# Side-chain swaps in an antibody Fv directed at arsenate reductase

The target was a bacterial arsenate reductase: MTATHCATIYHNPRCGTSRTTLQALQDAGYAPTIIEYLKTPPTRAELASLIAQAGLSVREAVRAKEALYQELKLDDPQVSDDALLDAMIAHPILINRPFVVTGKGVRLCRPADLVKEIL

The starting Fv, with VH and VL each numbered sequentially, was: VH: QVQLVQSGAEVKKPGSSVKVSCKASGGTDDSWVSHWVRQAPGQGLEWMGIIIAIEGTAYYNQRFKGRVTITADESTSTAYMELSSLRSEDTAVYYCARRVPDESTGRLYDVWGQGTLVTVSS VL: DIVMTQTPLSLSVTPGQPASISCRSSQSFLYSRGNSDLHWYLQKPGQSPQLLIYEVSNRDSGVPDRFSGSGSGTDFTLKISRVEAEDVGVYYCMQDGKITKTFGQGTKLEIK

All structures and binding outcomes described here were computed rather than measured.

## CDR-H3 and the light-chain loops

The first step combined VH L108→T with VL R33→Y, and the variant's predicted grip on the target was far looser than before. VH L108 had rested against target A67 and Q70, while VL R33 had formed a salt bridge with target D75. The variant could not be placed reliably on the target, so the smaller nonpolar surface and the lost charge were only possible causes. The starting Fv remained the parent sequence.

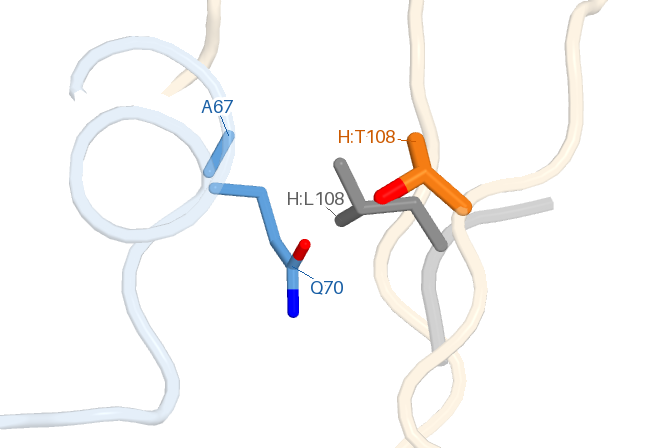
VH L108→T beside target A67 and Q70, with the old side chain in gray, the new one in orange and target residues in blue. Dashes in these pictures mark polar contacts in a single prediction; the text goes by what most predictions agree on, which may be fewer bonds.

With VH L108→W alone, recognition of the target was expected to deteriorate. No dependable model of the complex emerged to show what became of the leucine's contacts with target A67 and Q70. The loss went unexplained, and the parent sequence was retained.

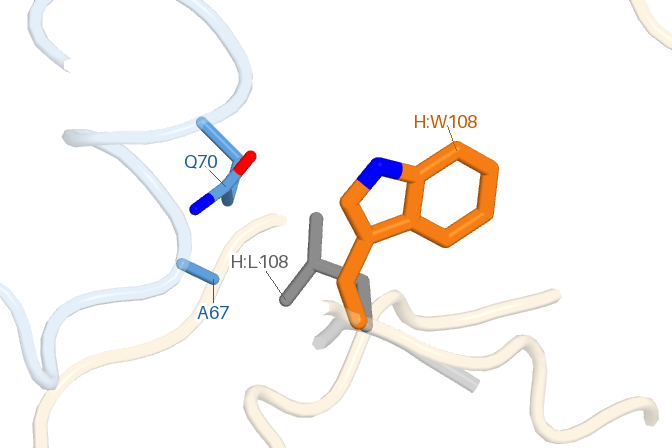
VH L108→W with target A67 and Q70.

Pairing VL Y31→R with VL S32→N probably made no real difference to predicted affinity. The arginine lay against target K73, as the tyrosine had, and added a salt bridge to target D75. The asparagine still touched target Q78 but lacked the serine's hydrogen bond to target D76. Gain and loss may have cancelled, and neither swap was kept.

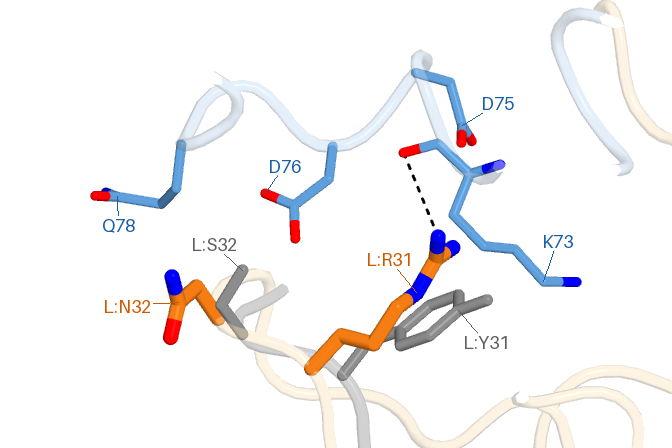
VL Y31→R and VL S32→N with target K73, D75, D76 and Q78.

The next step, VL Y31→K with VL I99→L, tightened the modelled grip. The lysine exchanged the tyrosine's packing against target K73 for a salt bridge with target D75. The leucine grazed target E71 and L72, whereas the isoleucine had grazed only E71. Either the charge pair or the differently branched side chain could have helped, and both swaps entered the parent sequence.

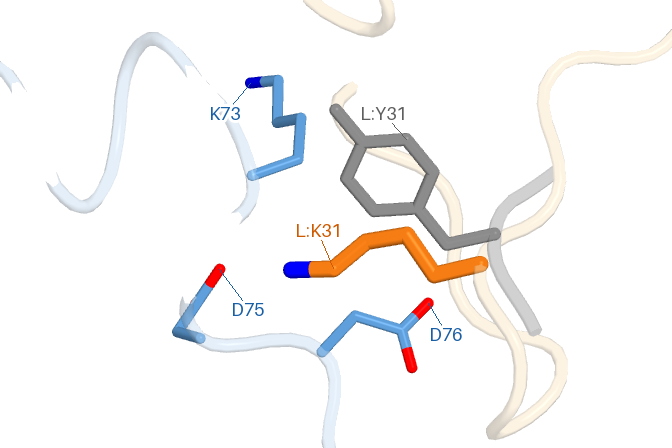
VL Y31→K with target K73, D75 and D76.

When VH L108→W was combined with the reversion VL K31→Y, recognition was predicted to improve. The tryptophan covered target E66 as well as A67 and Q70, and the restored tyrosine returned to target K73 at the cost of the lysine's salt bridge. Elsewhere, VL R33 paired with target D75, VH V33 met target L68, and VL K98 met target L72. Both swaps were carried forward.

This new parent sequence differed from the earlier, unfavorable tryptophan variant only in having leucine at VL 99. That leucine therefore appeared to matter when the large ring was present, perhaps by altering how the Fv sat on the target.

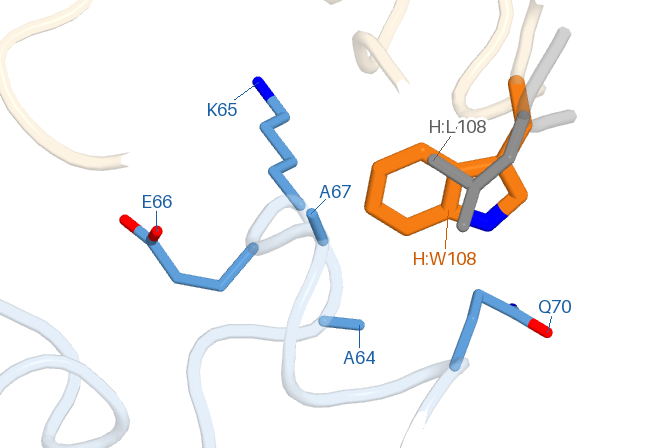
VH L108→W with target A64, K65, E66, A67 and Q70.

For VL G97→E with VL L99→H, the computed result was a large loss in affinity. The glycine had lain at the edge of target E71 and K73, and the glutamate found no stable partner. The histidine touched target E71, but without the backbone hydrogen bond to E71 or the packing against target L72 that the leucine had made in the parent sequence. Among other shifts, VH R99 lost its salt bridge to target E71. Added bulk and polarity may have displaced CDR-L3, and the pair was discarded.

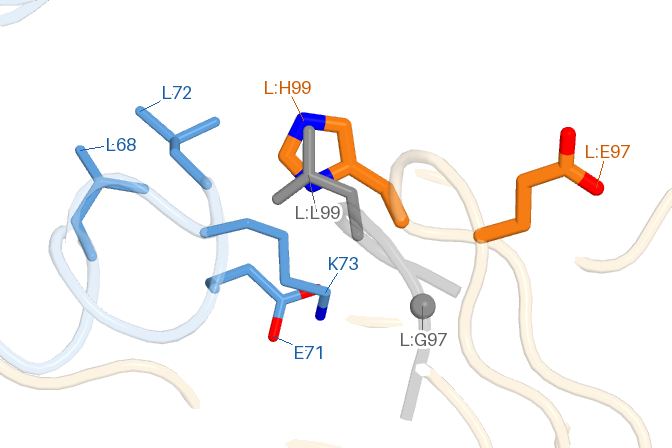
VL L99→H and VL G97→E with target L68, E71, L72 and K73.

The VH W108→H variant was predicted to hold the target far more loosely. Histidine preserved the contacts with target A67 and Q70 but did not reach E66, and contacts elsewhere with target L68, D76 and P77 lapsed. This single swap suggested that, in this background, a smaller and more polar ring could not replace the broad face of the indole. Tryptophan stayed.

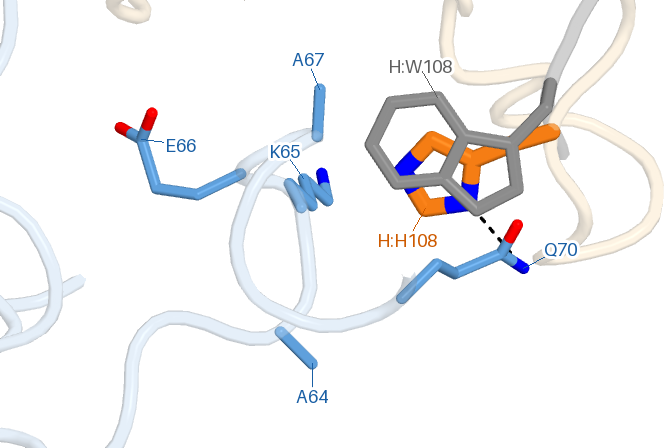
VH W108→H with target A64, K65, E66, A67 and Q70.

## Around the target's E71 helix and adjoining loop

After VL D37→T and VL K98→M, recognition was expected to continue essentially unaltered. Threonine still lay against target K73 but could not form the aspartate's salt bridge. Methionine met target L72 as lysine had, which suggested that this contact relied on the side chain's hydrocarbon portion. A new backbone hydrogen bond between VL G97 and target K73 may have offset the lost bridge and other losses at target E71, D76 and Q78. The parent sequence was unchanged.

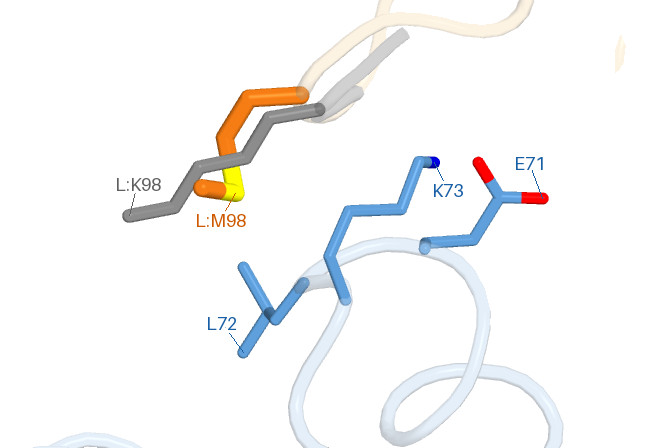
VL K98→M with target E71, L72 and K73.

The prediction for VH V33→Y with VL D96→E was a loss in affinity. The valine had fitted against target A67, L68 and E71. Tyrosine kept the first two contacts and hydrogen-bonded to target E66, but both it and VH I50 were out of contact with E71. The VL glutamate reproduced the aspartate's bonds to target K73 and its proximity to the like charge of E71. The contacts thus pointed tentatively to the bulky tyrosine, and neither swap was adopted.

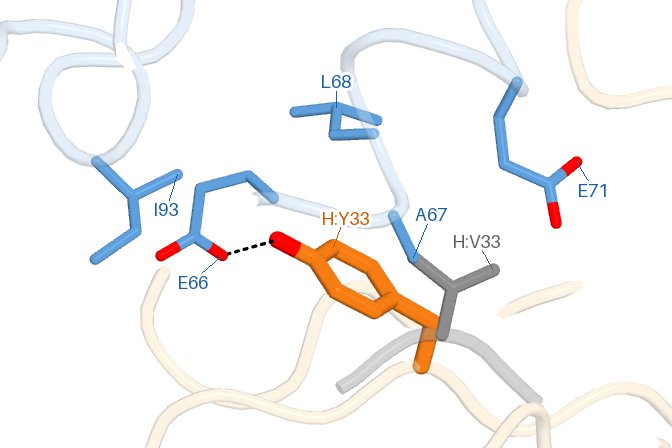
VH V33→Y with target E66, A67, L68, E71 and I93.

VL S36→K gave a tighter predicted grip. The serine had made no consistent contact, whereas the longer, positively charged lysine formed a salt bridge with target D75. VH H35 also settled against target E71, although VH V33 lost contact with target A67 and L68, and VH R99 lost its bridge to E71. Extra positive charge near the acidic loop was a plausible source of the gain, and the swap joined the parent sequence.

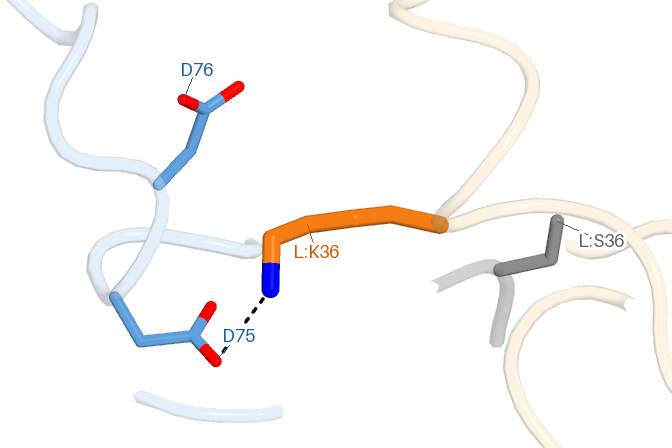
VL S36→K with target D75 and D76.

## The heavy-chain loops and CDR-L3

With VH E55→R and VH R99→S, recognition was predicted to deteriorate sharply. VH E55 had both hydrogen-bonded to and rested against target H91, while VH R99 had only brushed target A67, Q70 and E71. Charge reversal beside the histidine was a reasonable suspect, but the variant's placement was too uncertain to show new contacts, and the swaps were not separated. Both were dropped.

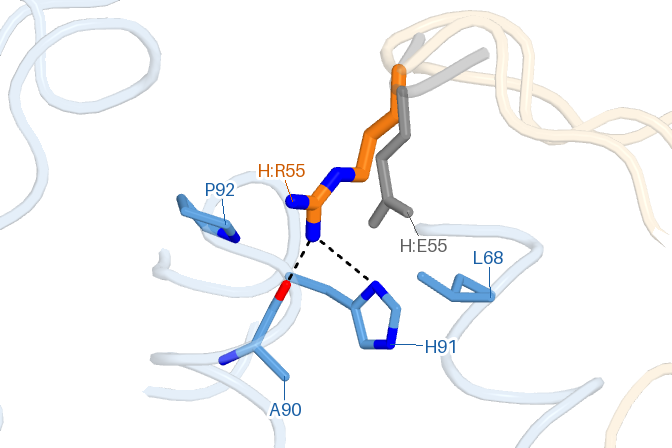
VH E55→R with target L68, A90, H91 and P92.

Taken alone, VL D96→E probably left computed affinity about where it was. Either acid formed a salt bridge with target K73, so the extra methylene seemed to be tolerated. Although the background had since changed, this strengthened the inference that VH Y33 had caused the loss in the earlier pairing. The aspartate was retained.

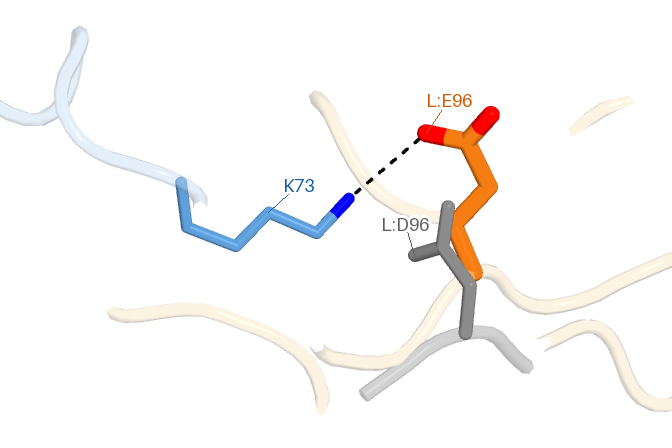
VL D96→E with target K73.

The variant carrying VH S31→P and VH I52→V had a much looser modelled grip. Proline touched target E66 and I93 but could not donate the serine's hydrogen bond to E66. Valine still met target L68, with one carbon fewer than isoleucine. The backbone hydrogen bond of VL L99 to target E71 also disappeared, as did the packing of VH H35 there. Either swap might have unsettled the interface, and neither was kept.

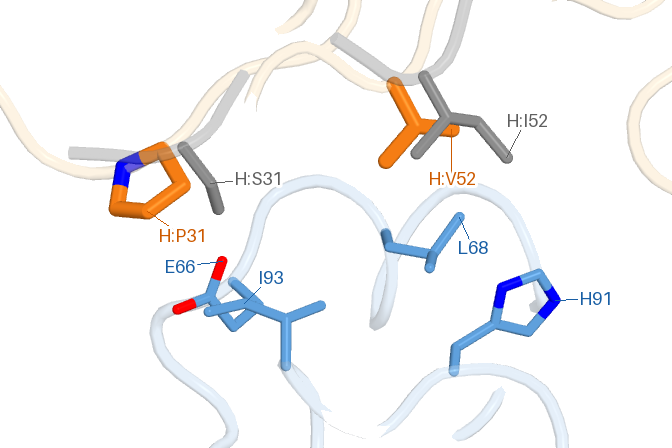
VH S31→P and VH I52→V with target E66, L68, H91 and I93.

Once VH S31→K and VL L99→Y were introduced, recognition was expected to worsen greatly. The lysine touched target E66 without the serine's hydrogen bond and brought its positive charge close to target R63 and R97. The tyrosine stayed against target L72 but lost the leucine's backbone bond to target E71. Repulsion and a shifted CDR-L3 could each have contributed, despite a new salt bridge from VL K101 to target E71. The parent sequence stood.

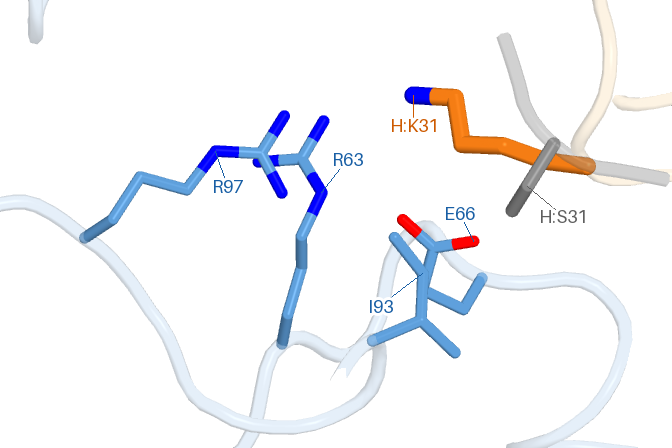
VH S31→K with target R63, E66, I93 and R97.

VH E55→D with VL K98→E read as a large loss in predicted affinity. The shorter aspartate retained the hydrogen bond to target H91 but no longer packed against it, and the VL glutamate abandoned the lysine's contact with target L72. Target E71 again lost its backbone bond to VL L99 and its packing with VH H35. Since methionine had been tolerated at VL 98 in an earlier pair, lost packing or added negative charge seemed a likelier cause than removal of the positive charge. Both swaps were set aside.

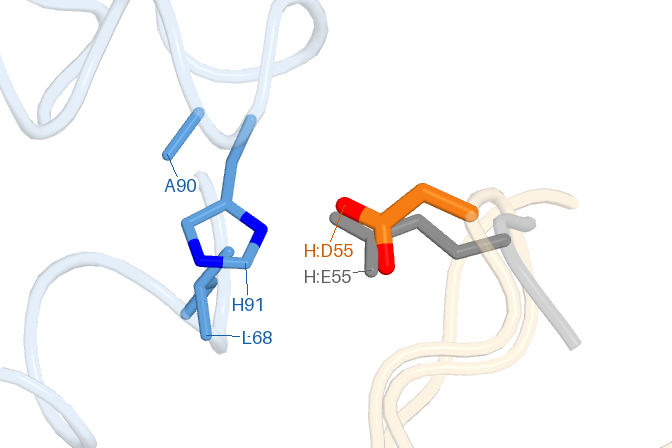
VH E55→D with target L68, A90 and H91.

VH R99→L together with VH P101→L tightened the predicted grip. Leucine at VH 99 sat against target E71, which the arginine had only skimmed. Leucine at VH 101 reached target K65, where the proline had made no lasting contact. VH V33 regained target L68, while VH I50 lost target E71. Glutamate and lysine both have hydrocarbon stems, which may have suited these nonpolar partners, although neither swap could be credited alone. Both were carried forward.

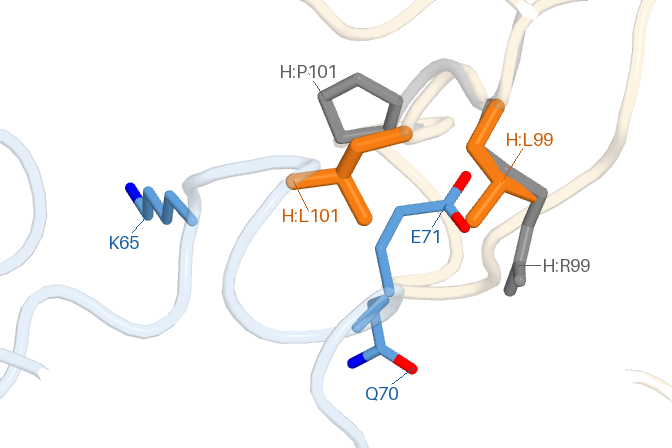
VH R99→L and VH P101→L with target K65, Q70 and E71.

## The interface as a whole

The highest-ranked design carried VH R99→L, P101→L and L108→W with VL S36→K and I99→L, and was predicted to bind far better than the starting Fv.

Its sequence was: VH: QVQLVQSGAEVKKPGSSVKVSCKASGGTDDSWVSHWVRQAPGQGLEWMGIIIAIEGTAYYNQRFKGRVTITADESTSTAYMELSSLRSEDTAVYYCARLVLDESTGRWYDVWGQGTLVTVSS VL: DIVMTQTPLSLSVTPGQPASISCRSSQSFLYSRGNKDLHWYLQKPGQSPQLLIYEVSNRDSGVPDRFSGSGSGTDFTLKISRVEAEDVGVYYCMQDGKLTKTFGQGTKLEIK

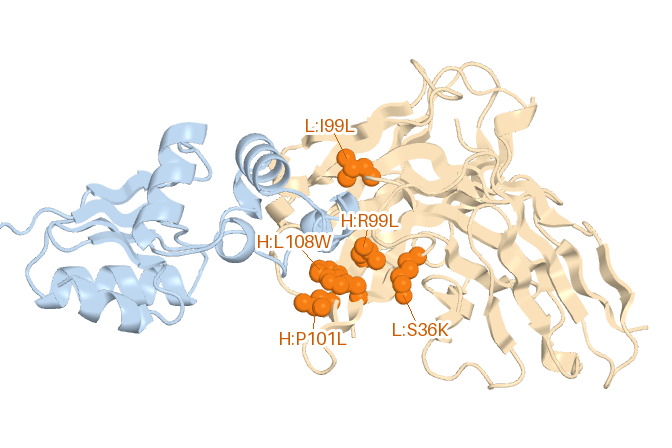
The whole final complex, with the target in pale blue, the binder in pale orange and side chains that differ from the start as orange spheres.

The predictions favored broad, largely nonpolar coverage of the target from K65 to L72. This came from leucines at VH 99 and VH 101, from VH V33 and VH I52, and from tryptophan at VH 108 when accompanied by leucine at VL 99. That VL leucine also made a backbone hydrogen bond to target E71 and, with VL K98, rested against target L72.

Polar partners surrounded this patch. VH S31 hydrogen-bonded to target E66, VH H35 to target E71 and VH E55 to target H91, near the packing of VH I54 against target I93. Acids at VL 37 and VL 96 paired with target K73, although the former appeared replaceable, and VH E74 paired with target R14. Positive charge was favored near target D75, where VL K36 had helped, though VL R33 held the salt bridge in the final model.

The predictions argued most directly against histidine at VH 108, and against tryptophan there alongside isoleucine at VL 99. With less certainty, because the swaps came in pairs, they disfavored proline or lysine at VH 31, tyrosine at VH 33, shortening or reversing the acid at VH 55, and placing acids at VL 97 and VL 98 or aromatic rings at VL 99.